Scientist: The target is a CENP-V/GFA domain-containing protein from Alphaproteobacteria, possibly just one domain of it.

Target sequence: MSRDAIRNAQCSCGQFRLTVRGDPEWVNMCNCYDCQRRSGSAFHIAGFFREEQVLENEGDRTLYRRPTNEGRTLDLEFCPVCGVSLLFRVKLRPGMVAIHAGCFADRDFPAPDKIWFAHRAHPWVVLPPGENMTPPPE

Starting antibody Fv, numbered sequentially along its heavy (H:) and light (L:) chains: VH: EVQLQQSGPELVKPGASVKISCKASGYTFTDYRINWVKQSPEKSLEWIGEMIPRIGKATYNQNFKAKATLTVDQSSSTAYMQLKSLTSEDSAVYYCARPLNPNGKPLALGMEVWGTGTTVTVSS VL: DIQMTQSPASLSASVGATVTITCRTSENVKILVAWYQQRQGKSPQLLVYAADFLADGVPSRFSGSGSGTQYSLKINSLQSEDVARYYCQHLKKRPYTFGGGTQLEIK

Co-folded model of the target and the binder:
Amino acid sequence: MSRDAIRNAQCSCGQFRLTVRGDPEWVNMCNCYDCQRRSGSAFHIAGFFREEQVLENEGDRTLYRRPTNEGRTLDLEFCPVCGVSLLFRVKLRPGMVAIHAGCFADRDFPAPDKIWFAHRAHPWVVLPPGENMTPPPE
Amino acid sequence: EVQLQQSGPELVKPGASVKISCKASGYTFTDYRINWVKQSPEKSLEWIGEMIPRIGKATYNQNFKAKATLTVDQSSSTAYMQLKSLTSEDSAVYYCARPLNPNGKPLALGMEVWGTGTTVTVSS
Amino acid sequence: DIQMTQSPASLSASVGATVTITCRTSENVKILVAWYQQRQGKSPQLLVYAADFLADGVPSRFSGSGSGTQYSLKINSLQSEDVARYYCQHLKKRPYTFGGGTQLEIK
């Protein structure tokens, strides 16, 4: 018998959605310039879930693959109707799906516990408490 | 109070069409999908389809694609279902329904709010 | 389409009894099952969602359970107001089909 929270993440128009059980394994806040550009925000926050936590994944989506030189291929999925990017998968993290925290629209969603590229954050951004991660070598 | 108020009973002749309304109140209409359900005289429930009001997108049970058309009017917070080419098999109670919201977030895990029901009787 | 085989079609039990209604699904629905109560002349009311979560305002004598392809609704300490028709529904993938229903009566 499960007592875990049931969470809904969706695009703005609601046609692309995920239903997950439980909390993410961890939550990243990334301040790198690519994450700033691709989110259109001062930073990007995503919760990482195991695939087996996903109860429902439905709706039309467009796949955008961002290549990397080091096997860190990022496969983003976004709503073709409203444009919202909902989730991504990282090749080096098989069995995980990262869901954009904002798509839950839930102020009780867990706070970031891993902070990436803190030195690239806007000076007016107050970083949440969390482990400052060592960026990969350039 | 969250309510789904449906239009009143319809007595119609075979071959006619009917349009059932479902007026939502007490919540933000465009935040939730609206489902439609048929309850036939055999007391069986059948899922007809689902409407996303913000974008006017409907998804249908294949068995109802030729029978039902789902639409919305966002300005009046009203969902509609039109049934065409009516036969005696279409005589039923029809419900609209909205999914549950346990934490202020819509979850497609069950229908929490049901409309008042609209009885359609197709005379032979 | 996912078939929902609900049993029994009807049952009769005394006040205070414990009753169980079951639904078997033709494929794994990953706990995405809801249960409804419909009293005569009324709209359905949600009792249980996600197999075992009790909807707000539903008495604790109702409980749901199950996983995979088999799900159950249990009513402890049956009361006269529990006379109704009960339905399961899956919400795994469209179409979201219902079980055939169970009519509960008091002896």

Colleague: Every structure and outcome here is a computed prediction, not a measurement.

Scientist: Is L:R94->K a favourable change for binding?

Colleague: Yes, the predicted gain is large. In CDR-L3, the arginine forms a salt bridge with target E58 but sits near the positive target R17. Lysine keeps the bridge without that close approach, which probably eases repulsion. Elsewhere, H:K57 gains a hydrogen bond to target Q15, and L:K30 settles against target L55. This mutant becomes the current lead.

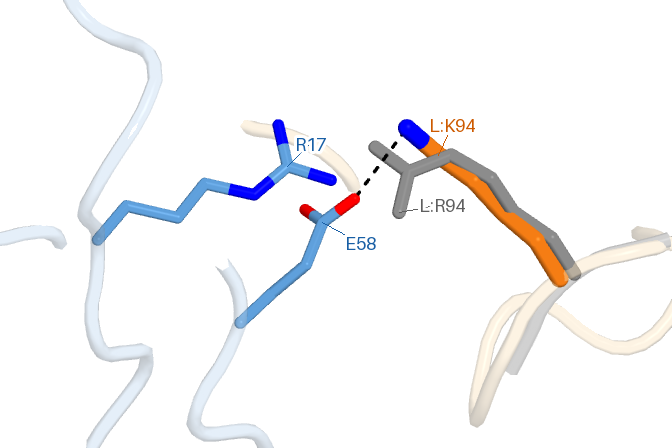
L:R94->K beside target R17 and E58, with the old side chain gray, the new one orange and target residues blue. Only one of the repeated predictions is pictured each time, with dashes for its possible hydrogen bonds; the text goes by what most predictions agree on, which may be fewer bonds.

Scientist: Where does L:I31->L/L:F53->L fall: stronger binder, weaker binder or no change?

Colleague: A much weaker binder, by prediction. L:I31 in CDR-L1 rests against target R21 and L55, and L:F53 in CDR-L2 against target R3 and I6. The mutant has no reliable placement on the target. Both swaps stay hydrophobic, so shape may be the trouble, but this pair can't tell us at which position.

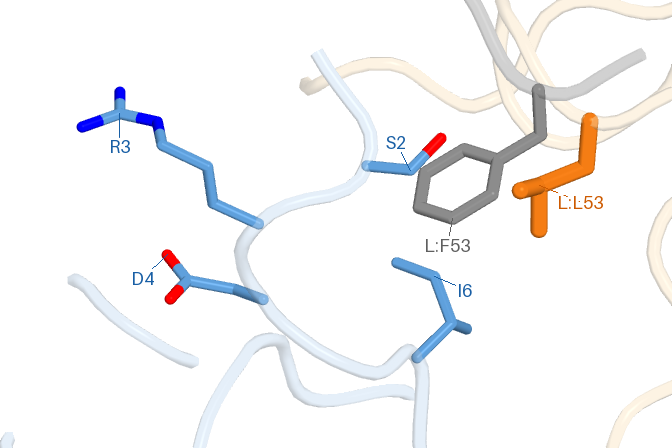
L:F53->L with target S2, R3, D4 and I6.

Scientist: Is H:I55->V likely to gain or lose affinity?

Colleague: It is likely to lose affinity. This CDR-H2 isoleucine nestles against target loop residues C13, Q15 and V81. Valine, one carbon shorter, reaches only C13, so the extra length seems needed to fill the spot.

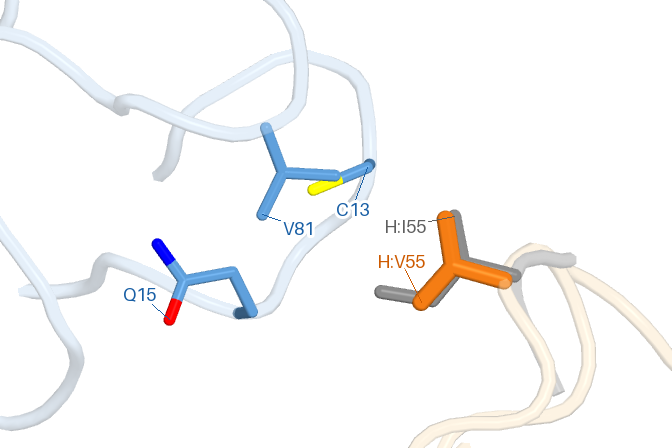
H:I55->V with target C13, Q15 and V81.

Scientist: Suppose we introduce L:F53->Y. What happens to binding?

Colleague: Probably little change. Tyrosine keeps target I6, trades R3 for S2 and hydrogen-bonds to the backbone of D4. Meanwhile H:K57 loses its bond to target Q15, so the gains and losses may cancel. The current lead stays.

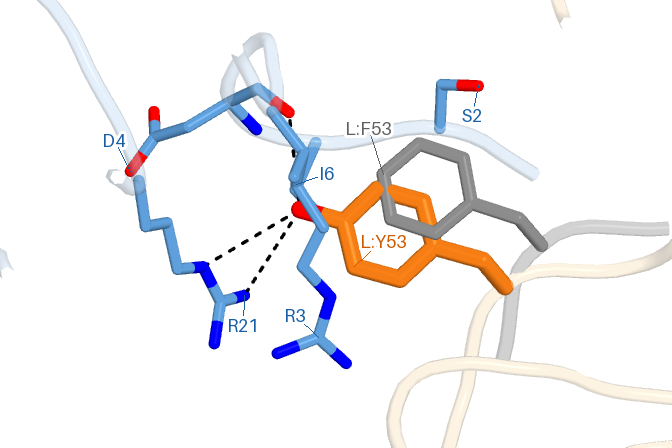
L:F53->Y with target S2, R3, D4, I6 and R21.

Scientist: With H:L107->A/L:K92->R, does the binder hold on any differently?

Colleague: Yes, it is predicted to lose hold. H:L107 in CDR-H3 lies against target N8, which alanine hardly reaches. At L:92 in CDR-L3, lysine and arginine alike only graze target L55 and E56. The lost packing is a plausible cause, though neither swap is isolated.

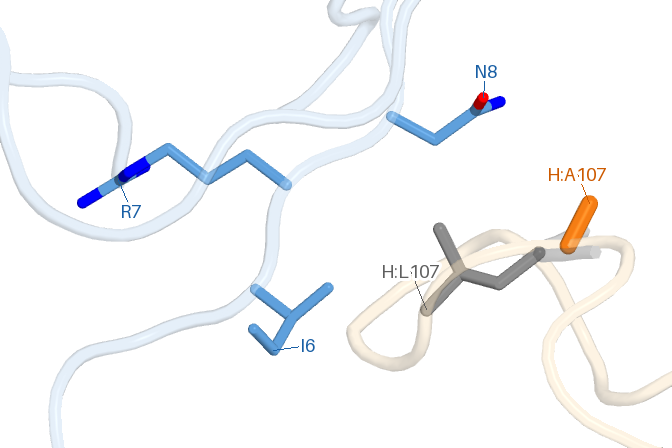
H:L107->A with target I6, R7 and N8.

Scientist: Gain, loss or no change from L:F53->L alone?

Colleague: Essentially no predicted change, so the current lead stays. Leucine keeps target R3 and lets go of I6, and an aromatic ring appears dispensable here. That points to L:I31->L, alone or in combination, as the problem in the earlier pair.

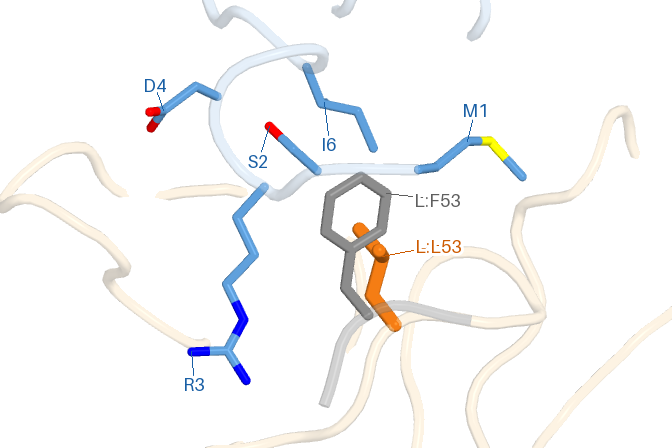
L:F53->L with target M1, S2, R3, D4 and I6.

Scientist: Would H:L109->F/L:K94->R be favourable?

Colleague: No, it is predicted to be very unfavourable, with no dependable pose. In the current lead, H:L109 of CDR-H3 leans on target I6 and L:K94 pairs with target E58. Phenylalanine might crowd its site, but restoring arginine already undoes a large gain, so the ring's own effect is unclear.

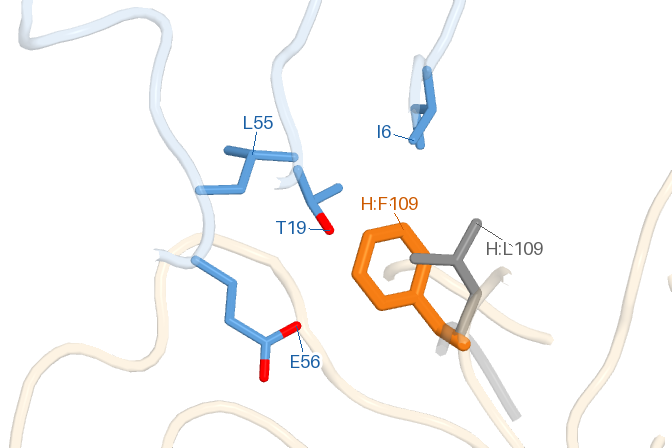
H:L109->F with target I6, T19, L55 and E56.

Scientist: Stronger, weaker or unchanged with L:L32->R/L:Y96->L?

Colleague: Far weaker in the prediction, and no clear binding mode emerges. L:L32 in CDR-L1 sits against target L55, while L:Y96 in CDR-L3 hydrogen-bonds to target R17 and E56. The swaps put a charge at a hydrophobic contact and remove a bonding hydroxyl. Either could be costly.

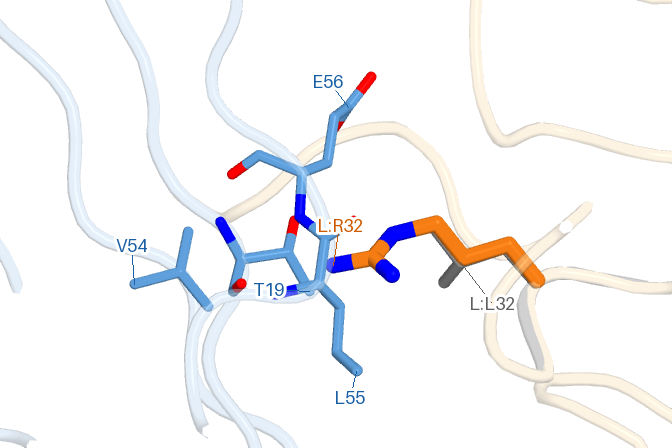
L:L32->R laid onto the current lead's pose, with target T19, V54, L55 and E56.

Scientist: Should L:I31->D/L:L32->W gain or lose affinity?

Colleague: It is expected to lose a great deal, and its position on the target is uncertain. Both original side chains cover the strand residue L55 of the target. Aspartate might in principle pair with target R21, but it gives up hydrophobic surface, and tryptophan may be too bulky next door.

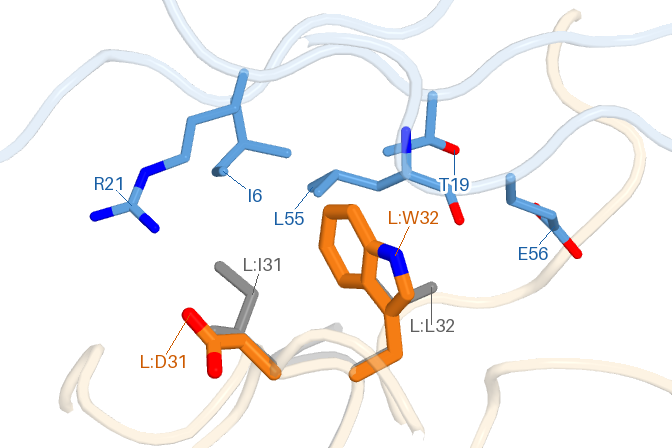
L:I31->D/L:L32->W laid onto the current lead's pose, with target I6, T19, R21, L55 and E56.

Scientist: What would H:R33->N/H:E50->N do to binding?

Colleague: It would probably weaken sharply, leaving no convincing pose. H:R33 in CDR-H1 hydrogen-bonds to the backbone of target G14, forms a salt bridge with E58 and lies against R17 despite their shared charge. H:E50 in CDR-H2 sits near the like-charged target E58. Removing that acid could ease repulsion, but a short, neutral asparagine is unlikely to replace the arginine.

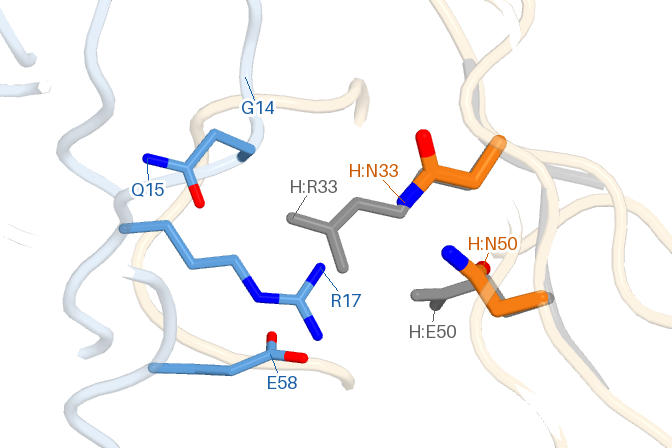
H:R33->N/H:E50->N laid onto the current lead's pose, with target G14, Q15, R17 and E58.

Scientist: Does H:R33->K/H:L107->Y change the binder's grip?

Colleague: Yes, the modelled grip is far poorer, with no trustworthy placement. Lysine keeps the charge but lacks arginine's branched tip, which may be needed to engage target G14 and E58 together. Tyrosine also adds bulk where leucine meets target N8, so the cause remains open.

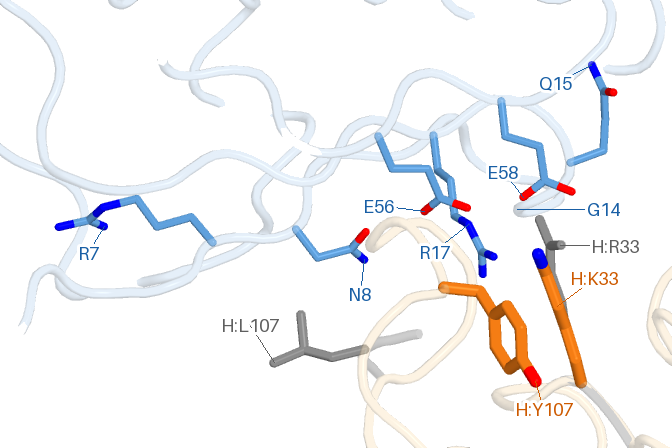
H:R33->K/H:L107->Y laid onto the current lead's pose, with target R7, N8, G14, Q15, R17, E56 and E58.

Scientist: H:E50->Q/H:A108->N: gain, loss or no change?

Colleague: A predicted gain. Glutamine removes the negative charge near target E58 and only brushes that residue. In CDR-H3, alanine scarcely reaches target R17 and E56, whereas asparagine rests on R17. Less repulsion and closer packing may both help, even though H:P106 and H:L107 lose their contacts with target N8. This is now the current lead.

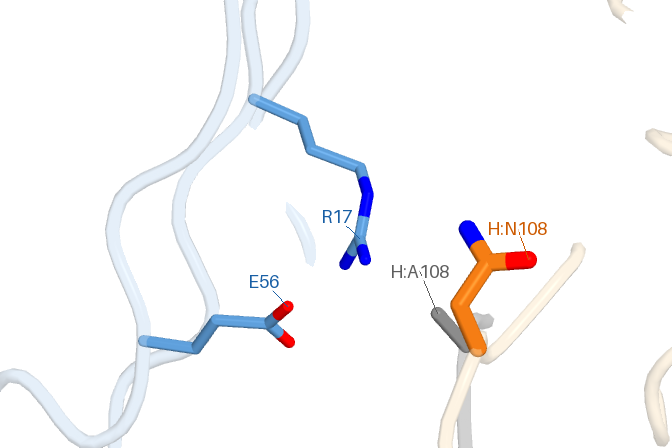
H:A108->N with target R17 and E56.

Scientist: Is H:R33->H/L:Y96->H a change for the better?

Colleague: No, the prediction is unfavourable. Histidine at H:33 keeps the backbone bond to target G14 but loses the E58 salt bridge. L:Y96 only skims target R17, E56 and E58 in the current lead, and its replacement makes no lasting contact. L:D52 gains a salt bridge with target R3 and L:K94 packs against target E58, apparently without making up the loss.

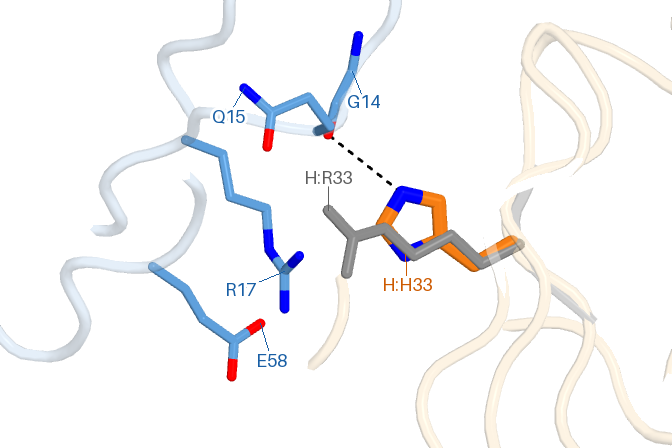
H:R33->H with target G14, Q15, R17 and E58.

Scientist: How would you class L:K92->E: stronger, weaker or the same?

Colleague: Much weaker, as predicted, without a settled pose. The lysine makes only glancing contact with target L55 and E56, so lost packing explains little. Reversing the charge near E56 may introduce repulsion, which acts even without close contact.

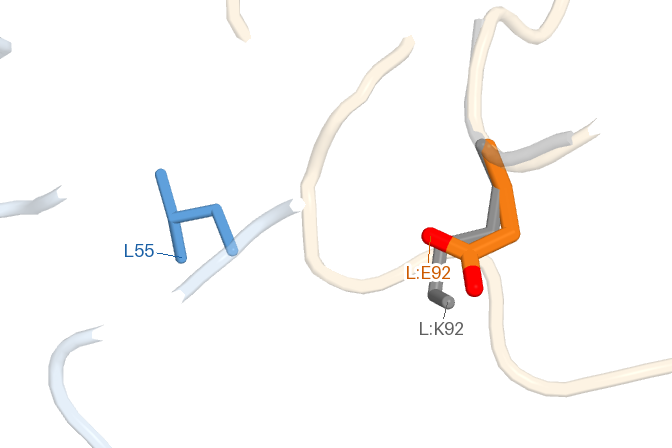
L:K92->E laid onto the current lead's pose, with target L55.

Scientist: Is affinity likely to rise or fall with H:R33->Q/H:N108->Q?

Colleague: It is likely to fall steeply. Glutamine at H:33 loses both the backbone bond to target G14 and the salt bridge with E58. At H:108 it still lies on target R17, and L:Y96 regains a hydrogen bond to target E56. The arginine's removal looks the likelier cause, although it never occurs alone.

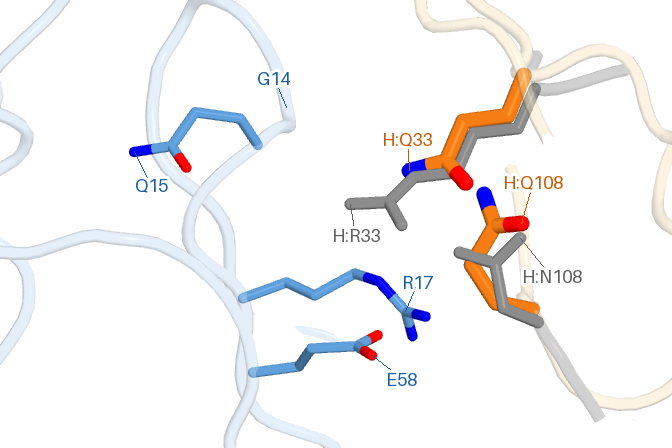
H:R33->Q/H:N108->Q with target G14, Q15, R17 and E58.

Scientist: Suppose the binder takes H:P102->Y/L:F53->R. What follows?

Colleague: Binding would likely improve. Arginine keeps target I6 and hydrogen-bonds to the D4 backbone, despite approaching the positive R21. H:102 in CDR-H3 makes no persistent target contact before or after, but replacing proline might reshape the loop. H:L107 now meets target R7 and N8, and H:N108 bonds to target E56, while H:K105 loses a salt bridge with target D106. Tyrosine at L:53 made the D4 bond without a net gain, so that bond alone may not explain this. Both swaps enter the current lead.

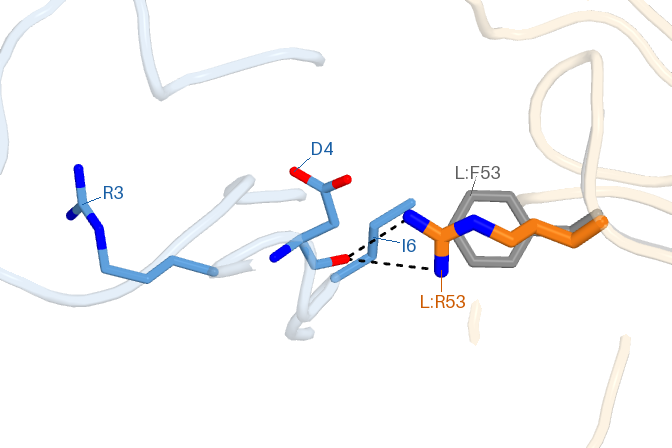
L:F53->R with target R3, D4 and I6.

Scientist: Does the binder hold on differently with L:K92->W?

Colleague: Yes, its predicted hold weakens. Tryptophan only grazes target L55 and loses lysine's faint contact with E56. H:R54 picks up packing against target C13, while H:K57 loses its bond to target Q15. The local contacts explain little, though the missing positive charge may matter.

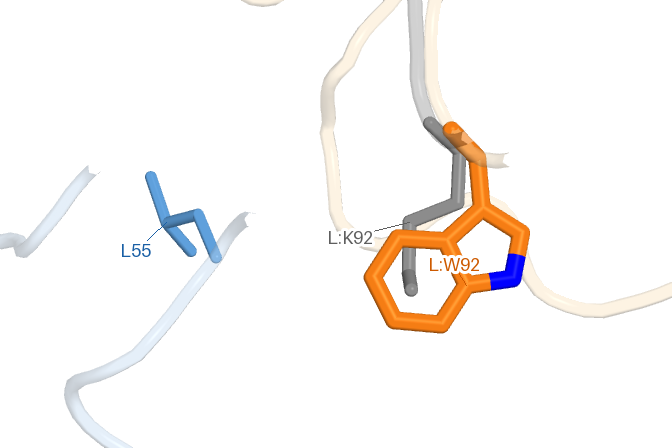
L:K92->W with target L55.

Scientist: Which design comes out best overall?

Colleague: The one carrying H:E50->Q/H:P102->Y/H:A108->N/L:F53->R/L:R94->K. It is predicted to bind far better than the start, with a confidently modelled interface.

Final sequence: VH: EVQLQQSGPELVKPGASVKISCKASGYTFTDYRINWVKQSPEKSLEWIGQMIPRIGKATYNQNFKAKATLTVDQSSSTAYMQLKSLTSEDSAVYYCARPLNYNGKPLNLGMEVWGTGTTVTVSS VL: DIQMTQSPASLSASVGATVTITCRTSENVKILVAWYQQRQGKSPQLLVYAADRLADGVPSRFSGSGSGTQYSLKINSLQSEDVARYYCQHLKKKPYTFGGGTQLEIK

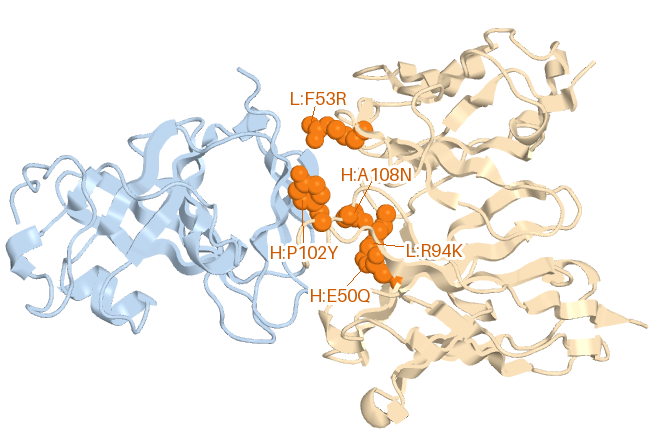
The whole final complex, with the target pale blue, the binder pale orange and side chains that differ from the start as orange spheres.

Scientist: So what does this target want from a binder?

Colleague: The predictions favour carefully placed positive charge around target E56 and E58. That means arginine at H:33, reaching both E58 and the G14 backbone, lysine at L:94, where arginine seems to crowd target R17, and lysine at L:92. Neutral amides at H:50 and H:108 help as a pair, and L:Y96 hydrogen-bonds to target R17 and E56.

They also favour well-fitted aliphatic side chains: H:I55 against target C13, Q15 and V81, L:I31 and L:L32 over target L55, and H:L107 and H:L109 along the target strand from I6 to N8. H:R54 and H:K57 add polar contacts with the target's S12 backbone, Q15 and D60. L:53 is more tolerant, and does best as arginine alongside H:Y102.

The changes to avoid are shortening H:I55 and putting an acid or a bulky ring at L:92. Replacing H:R33 or altering the other aliphatic contacts also looks risky, although that evidence comes from paired swaps.